# A helical minibinder against a phage GroES

The surface covered by this minibinder combines a hydrophobic patch, built around the target's C-terminal strand, with a polar rim of loops and short helical turns. The target is the GroES molecular chaperone protein from an unclassified Caudoviricetes phage, and the 78-residue binder met it with its third and fourth helices.

Target sequence: MSFKPVNTFVIVKRREEDAKSQGGIIISGSVDKNIFTVVAKNDLVSFVEPGDTVIINIREAAEIDDVHFAVDAKHIFTKVAK

Starting binder sequence: SPEEERTVPGLRRGAREAAEALARARTAAELAAVQAKLQRVFDNFARALEEGRGTKKELDEILERLMDIWEELMRKQQ

Co-folded model of the target and the binder:
């Protein structure tokens, strides 16, 4: 883990299954595009922990690389059981 | 009922009610109430996903609608 997010940003990553579908092999819907795994946070964000599965608004996320995104905590809508 | 709220019809109704409430909201308190309502619909959506309810297409459409309402809510709160 090399990310040290600041303010209320959270680092999330695409799920392994969704990363494979980026290649256009599987038609991806809106739900699949907005479900992520939390990778990193700081102490200002308390309602999620690394490893949590969350629904976010990808429209508000900043792409870091093919699989990692930064999203402000207010655009993390809810948690989903793994 | 909590279970009925997690069905596809329940989620569609929740989204519609949130959108209607947002359209009527004028005060900060009314906007906060819309936000709480919308949060409940997102939570019910997560439950529906976990329980395997609805088709992929149905859930995609509902999520897109919920995100649209959320973005409008954020704009109104600025």
């Amino acid at each position: 883990m090399s990310f040290k997010p600041v303010n209320t940003f959270v680092i999330v990553k695409r799920r392994e299954e969704d990363a494979k579908s980026q290649g256009g092999i599987i038609i991806s819907g809106s739900v699949d595009k907005n479900i992520f795994t939390v990778v990193a946070k700081n102490d200002l964000v308390s309602f999620v922990e690394p490893g949590d599965t969350v629904i976010i608004n990808i429209r508000e996320a900043a792409e870091i690389d093919d699989v990692h995104f930064a999203v402000d905590a207010k655009h993390i809508f809810t948690k989903v059981a793994k | 009922s909590p279970e009925e709220e997690r069905t596809v019809p329940g989620l569609r109704r929740g989204a519609r009610e949130a959108a209607e409430a947002l359209a009527r909201a004028r005060t900060a308190a009314e906007l906060a109430a819309v936000q709480a309502k919308l949060q409940r619909v997102f939570d019910n959506f997560a439950r529906a996903l976990e329980e395997g309810r609805g088709t992929k297409k149905e859930l995609d459409e509902i999520l897109e609608r919920l995100m649209d309402i959320w973005e409008e809510l954020m704009r109104k709160q600025q």

All structures and binding effects described here were predicted by computation, and none is an experimental result.

Binder helix 3 followed the target from F77 to A81 and also reached V31 and I55. Helix 4 ran from the target's G29–N34 segment toward N57 and R59, covering another side of F77. Each variant carried one mutation made on the reference, meaning the best design up to that point.

## Helix 3 and the target's C-terminal stretch

The first variant, L49->I, altered a leucine that rested against target V31. The mutation was predicted to be neutral, and the starting design stayed the reference. Isoleucine touched target I27 instead, while binder E64 lost its packing against target S30. One hydrophobic contact had probably been traded for another of similar worth.

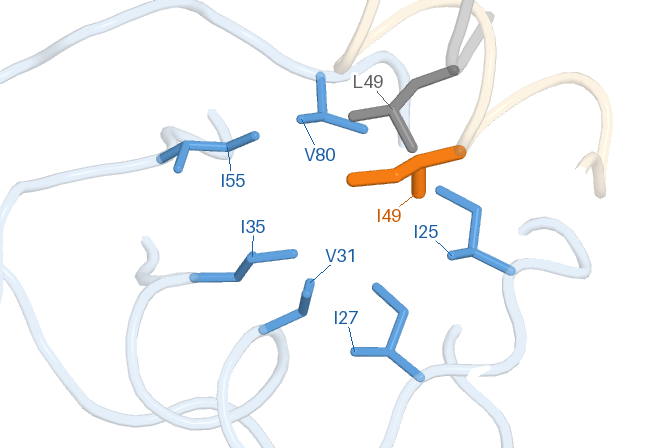
L49->I near target I27 and V31, with the old side chain in gray, the new one in orange and target residues in blue. In every panel, a dashed line is a polar contact in that particular model; the discussion ignores those that don't recur across predictions.

Binder E50 lay against target V80 and A81 and hydrogen-bonded to the A81 backbone. With E50->W, the modelled interaction got weaker. The variant could not be placed reliably on the target, so its contacts are unknown, although tryptophan cannot accept a hydrogen bond as glutamate does.

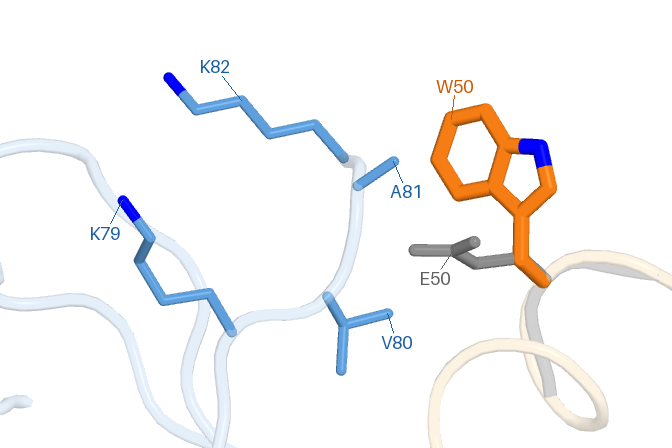
E50->W, with the variant laid onto the earlier design's pose, beside target K79 to K82.

E50->M put a flexible, nonpolar chain in place of the same glutamate beside target V80 and A81. Predicted affinity fell. Methionine kept the V80 contact but neither touched A81 nor bonded to its backbone, which suggests that packing alone could not replace the carboxylate.

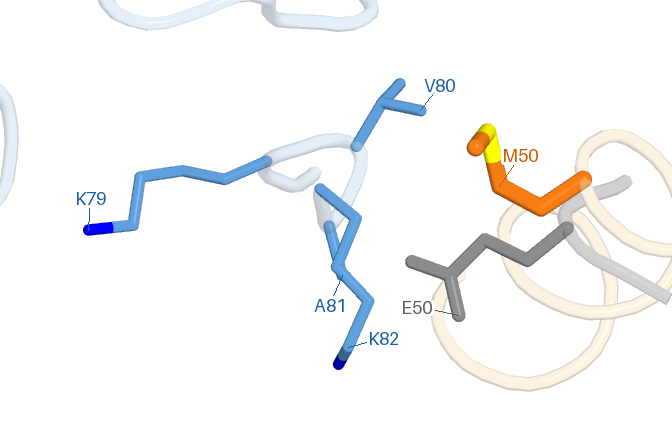
E50->M beside target K79, V80, A81 and K82.

F42->W enlarged an aromatic residue that sat against target F77. This was predicted to stabilize the complex, and the variant became the reference. Tryptophan covered target T78 as well as F77, and binder L63 gained a contact with target S30. The broader indole probably buried more of the strand's surface.

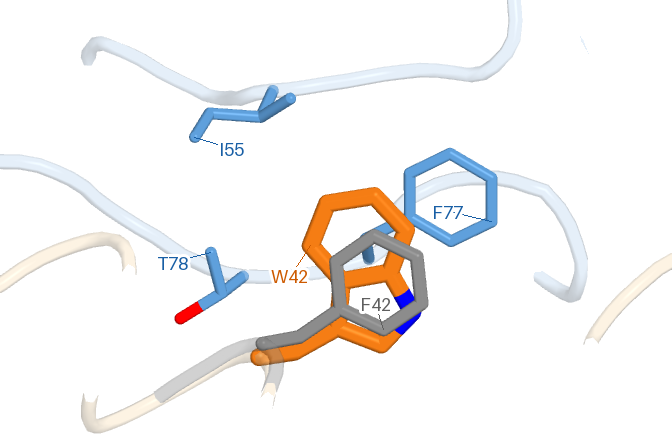
F42->W with target I55, F77 and T78.

On the W42 background, E50->Y replaced the glutamate that touched target V80 and bonded to the A81 backbone. The variant was expected to be a much weaker binder. Tyrosine lay along target A81 and K82 and bonded to the K82 backbone, while a hydrogen bond in the reference between binder R47 and the target K79 backbone disappeared. A bond to the presumably mobile last residue may have been poor compensation for those lost further in.

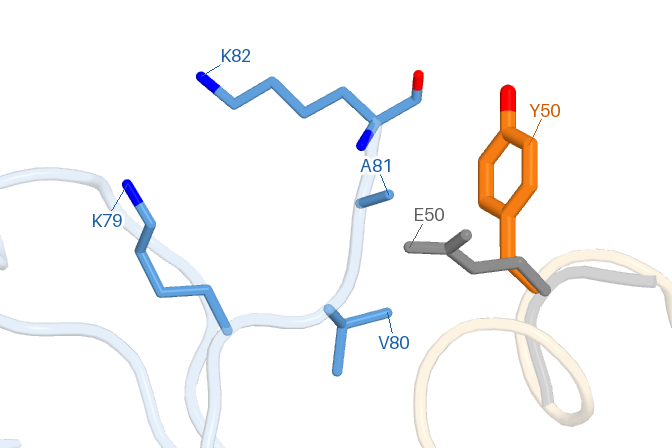
E50->Y alongside target residues K79 to K82.

## Polar contacts on the two helices

E71->D shortened a helix 4 residue that hydrogen-bonded to target N57 and formed a salt bridge with target R59, close to the like charge of target E60. Predicted affinity rose, and D71 was carried forward. Aspartate had the same partners and the same acidic neighbour, so the contacts do not explain the gain. Possibly the shorter chain gave up less freedom on binding.

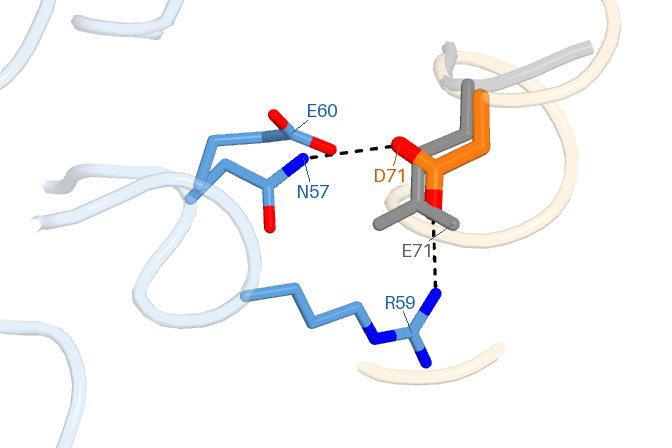
E71->D with target N57, R59 and E60.

On helix 3, Q39->A removed an amide that hydrogen-bonded to the backbone of target F77. The mutation was predicted to be deleterious. Alanine made no lasting contact, and binder D43 also lost its bond to target T78, although binder W70 gained one to target H75. Q39 and D43 probably worked together to align the helix with the strand.

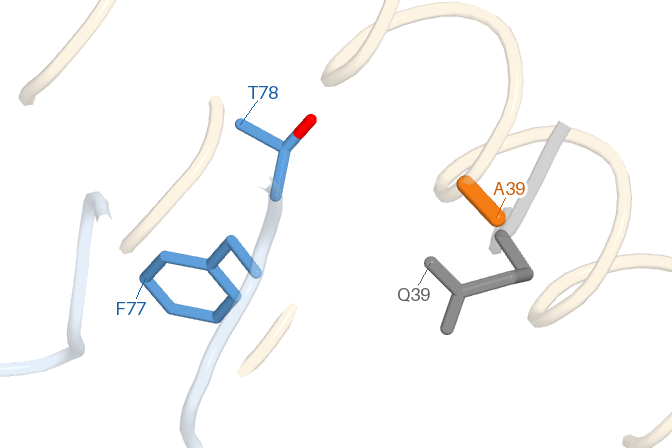
Q39->A next to target F77 and T78.

## The central patch, from target V31 to F77

Binder L63 nestled among target S30, V31 and N34, and L63->A cut it back to a methyl group. The modelled interaction got much weaker. Alanine no longer engaged the target consistently. Binder W42 picked up target I55, but this apparently did little to offset the gap left under helix 4.

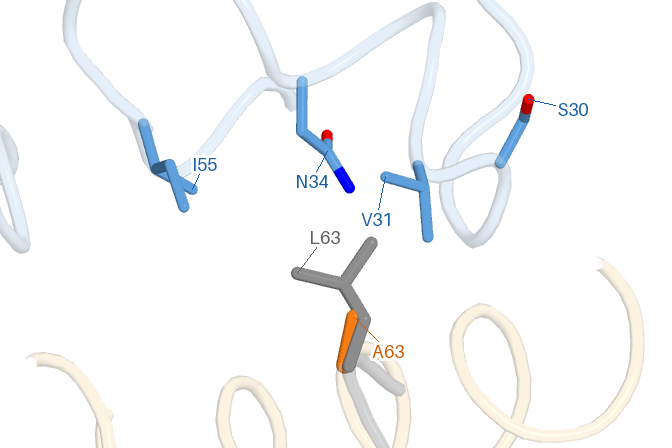
L63->A among target S30, V31, N34 and I55.

W70->S exchanged a bulky ring that leaned on target F77 for a small polar side chain. The variant was expected to be a stronger binder and became the reference, now carrying W42, D71 and S70. Serine still touched F77, and binder M74, a turn further along, now reached target K74 and H75, while binder E50 lost target V80. The tryptophan may have been holding the end of helix 4 away from the surface.

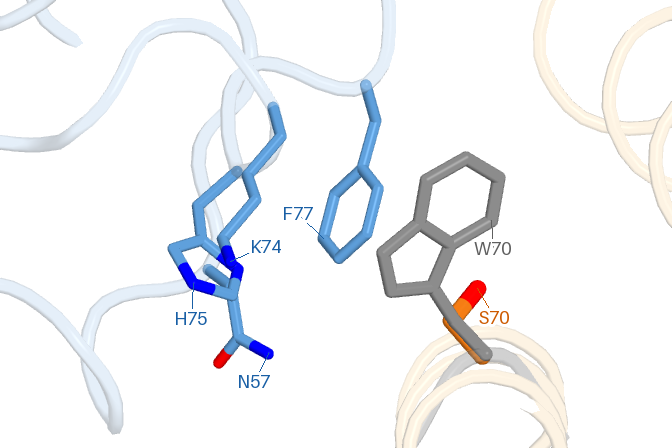
W70->S with target N57, K74, H75 and F77.

W42->M replaced the indole spanning target F77 and T78 with an unbranched chain. This was predicted to destabilize the complex severely. Methionine touched both residues too, while binder L63 gained target I55 and binder M74 lost target K74. With the direct partners unchanged, the likely difference was that a thin, flexible chain covered them less fully than a rigid ring system.

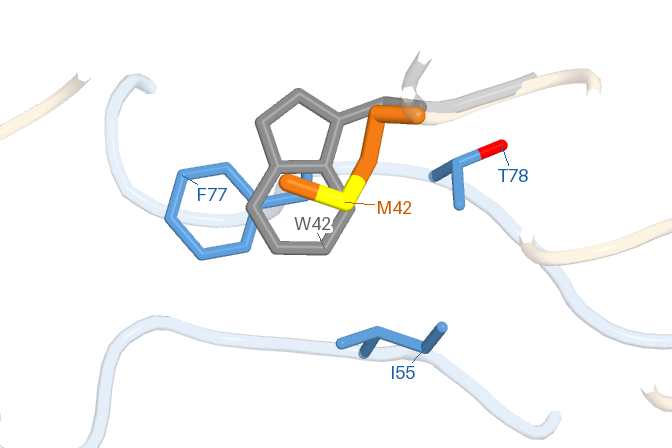
W42->M facing target I55, F77 and T78.

L63->Q introduced an amide where leucine by now contacted target G29, S30, V31 and N34. Predicted affinity fell. Glutamine stayed against V31 and N34 and hydrogen-bonded to both, to V31 through its backbone, but gave up G29 and S30. Those bonds probably failed to repay the cost of taking an amide out of water. Its bulk may explain why it fared less badly than alanine.

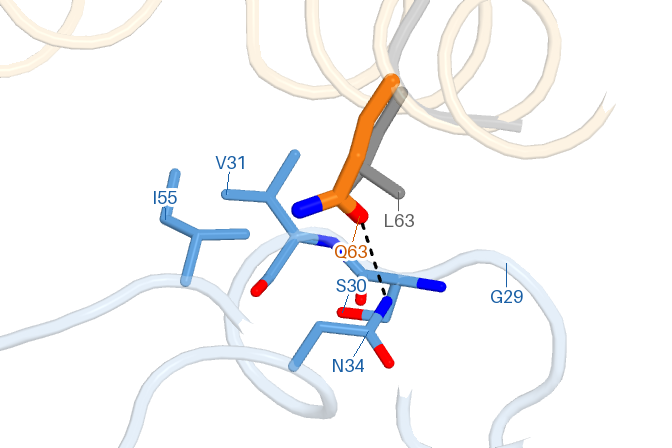
L63->Q with target G29, S30, V31 and N34.

With W42->I, a branched aliphatic residue took the place of the ring over target F77 and T78. The modelled interaction weakened. Isoleucine retained both partners, and binder M67 added a contact with target N34. Again, merely reaching these residues seemed to be worth less than covering them broadly.

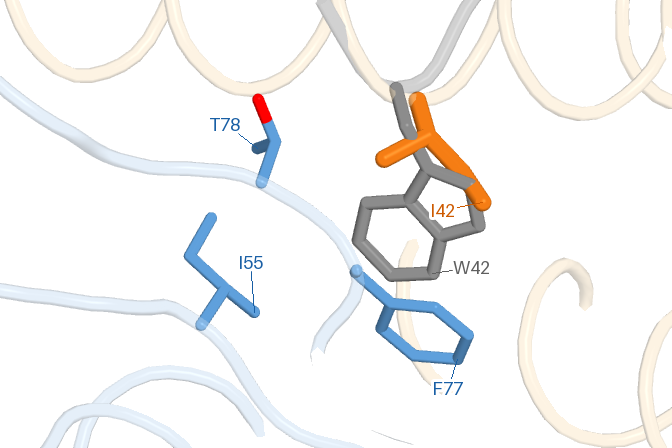
W42->I beside target I55, F77 and T78.

W42->L put leucine at the same site against target F77 and T78. The result was expected to be a weaker binder, so tryptophan stayed. Leucine reached only F77. Contacts gained by binder E50 with target V80 and by binder M67 with target N34 apparently did not make up for the smaller side chain.

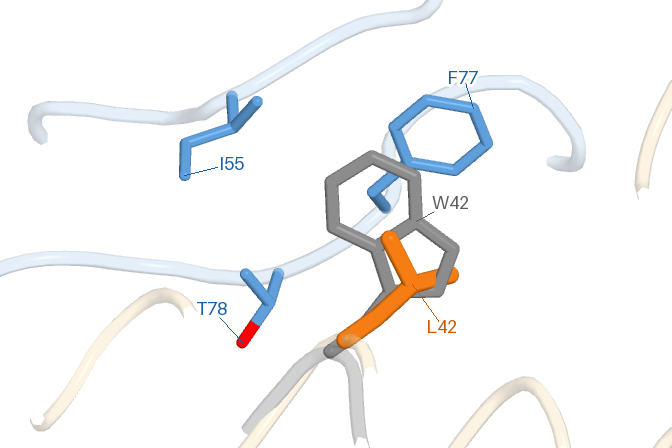
W42->L near target I55, F77 and T78.

## Helix 4 and the target's polar rim

M74->L changed the binder methionine lying against target K74 and H75. Predicted affinity was about the same, and the reference kept methionine. Leucine only grazed those residues, while binder E50 regained target V80. Close packing at this end of the helix may have been worth little, or its loss may have been offset.

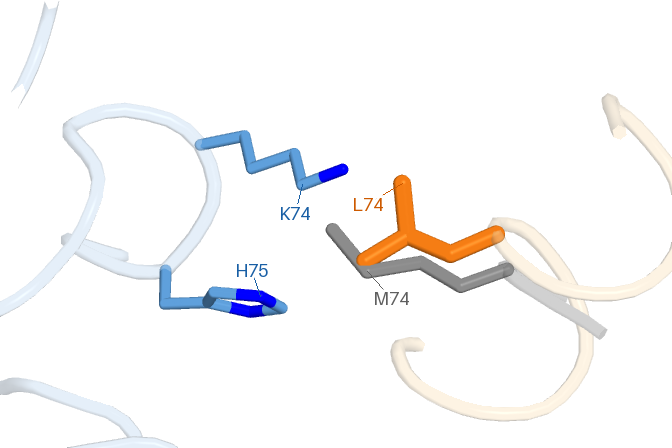
Binder M74->L beside target K74 and H75.

Binder M67 bridged target N57, R59 and F77. Exchanging it, in M67->L, was predicted to be neutral, and the mutation was not kept. Leucine held the same partners, and binder W42, A46 and E50 gained contacts with target I55, T78 and V80, respectively. Either hydrophobic chain seemed to fill the space adequately, and the extra contacts brought no evident benefit.

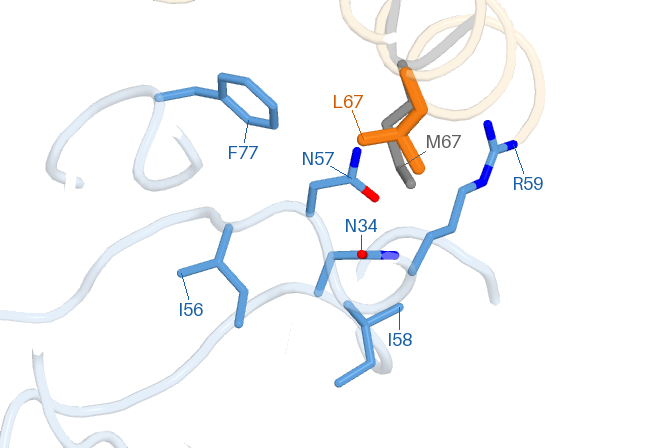
M67->L among target N34, N57, R59 and F77.

M67->P substituted proline for that methionine between target N57, R59 and F77. Predicted affinity fell sharply. Proline touched only F77, and binder E64 lost its salt bridge to target R59, though binder E50 recovered target V80. Proline has a short reach and lacks the backbone NH that a helix uses, so it probably both left a hollow and distorted helix 4.

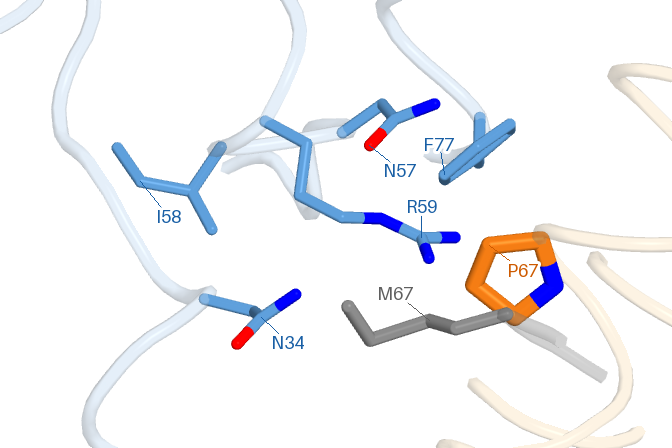
M67->P with target N34, N57, R59 and F77.

E64->K reversed the charge of a residue that paired with target R59 and hydrogen-bonded to the target G29 backbone. The modelled interaction was essentially unchanged, and the reference stood. Lysine made neither interaction and sat near the like charge of R59, while binder E50 again touched target V80. These contacts do not account for the tolerance, but binder D68 and D71 may have been sufficient partners for the arginine.

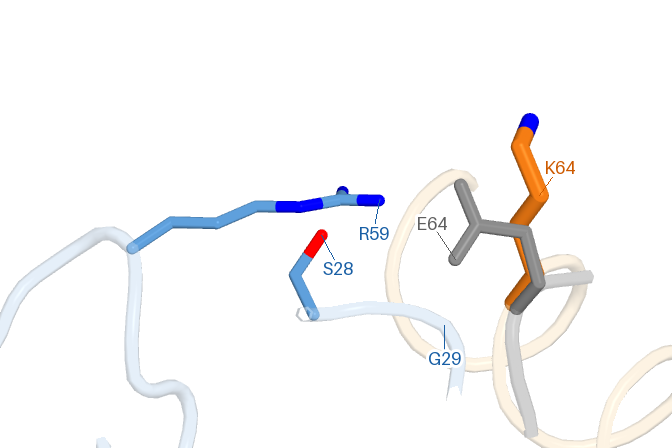
E64->K near target S28, G29 and R59.

## The face of helix 3 over target T78

W42->F restored the original phenylalanine in place of the tryptophan covering target F77 and T78. The reversion was predicted to be deleterious. Phenylalanine contacted F77 alone, with binder E50 gaining target V80 and binder M67 gaining target N34. Aromatic character was apparently not enough, and the indole's size still seemed to matter alongside S70 and D71.

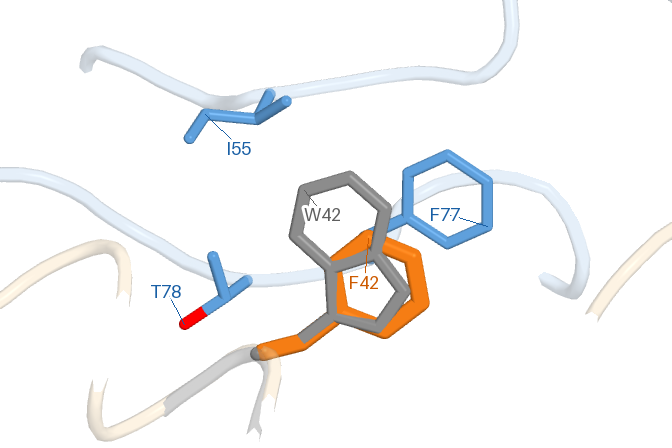
W42->F against target I55, F77 and T78.

A46->K placed a long, charged chain where alanine only brushed target T78, K79 and V80. It was predicted to destabilize the complex greatly. Lysine pressed against T78 and K79, but binder W42 lost its contact with T78, binder D43 its hydrogen bond to T78, and binder R47 its bond to the K79 backbone. The added bulk probably wedged helix and strand apart.

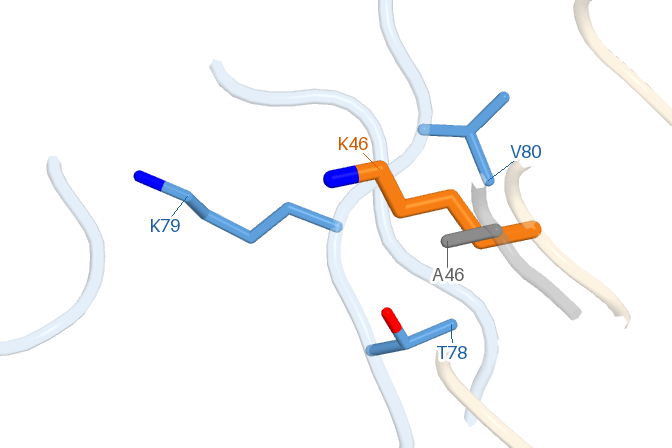
A46->K opposite target T78, K79 and V80.

## The interface as a whole

The best design combined F42->W, E71->D and W70->S. It was expected to be a much stronger binder than the starting design, and its interface was modelled with confidence.

Final binder sequence: SPEEERTVPGLRRGAREAAEALARARTAAELAAVQAKLQRVWDNFARALEEGRGTKKELDEILERLMDISDELMRKQQ

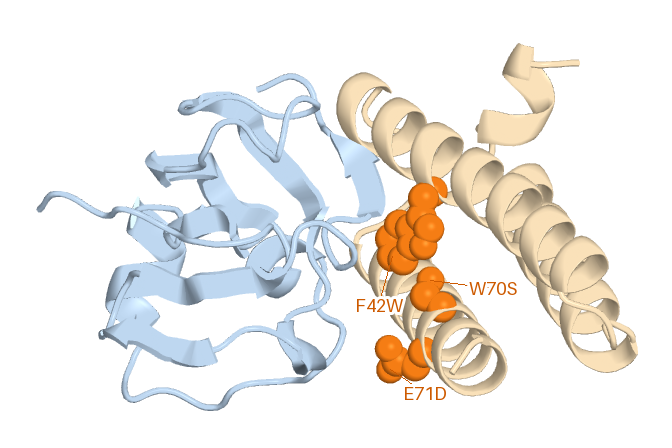
The final complex, with the target in pale blue, the binder in pale orange and side chains that differ from the start as orange spheres.

The predictions favor a binder anchored by tryptophan at position 42, over target F77 and T78, and leucine at 63, against the target's G29–N34 segment. They also favor hydrogen bonds along the target's C-terminal stretch, from binder Q39 to the F77 backbone and from binder E50 to the A81 backbone. Binder D43 and R47 supplied the bonds in between, though neither was mutated directly.

On helix 4, the favored side chains are a medium-sized hydrophobic one at 67, serine over tryptophan at 70, and aspartate over glutamate at 71, facing target N57 and R59. Binder positions 49, 64 and 74 each tolerated the one substitution tried.

The predictions argue against smaller side chains at binder position 42, a small or polar one at 63, alanine at 39, large uncharged replacements at 50, and proline at 67. They also favor keeping position 46 small, where alanine appeared to let helix 3 lie close enough to the target for its neighbours to make their contacts.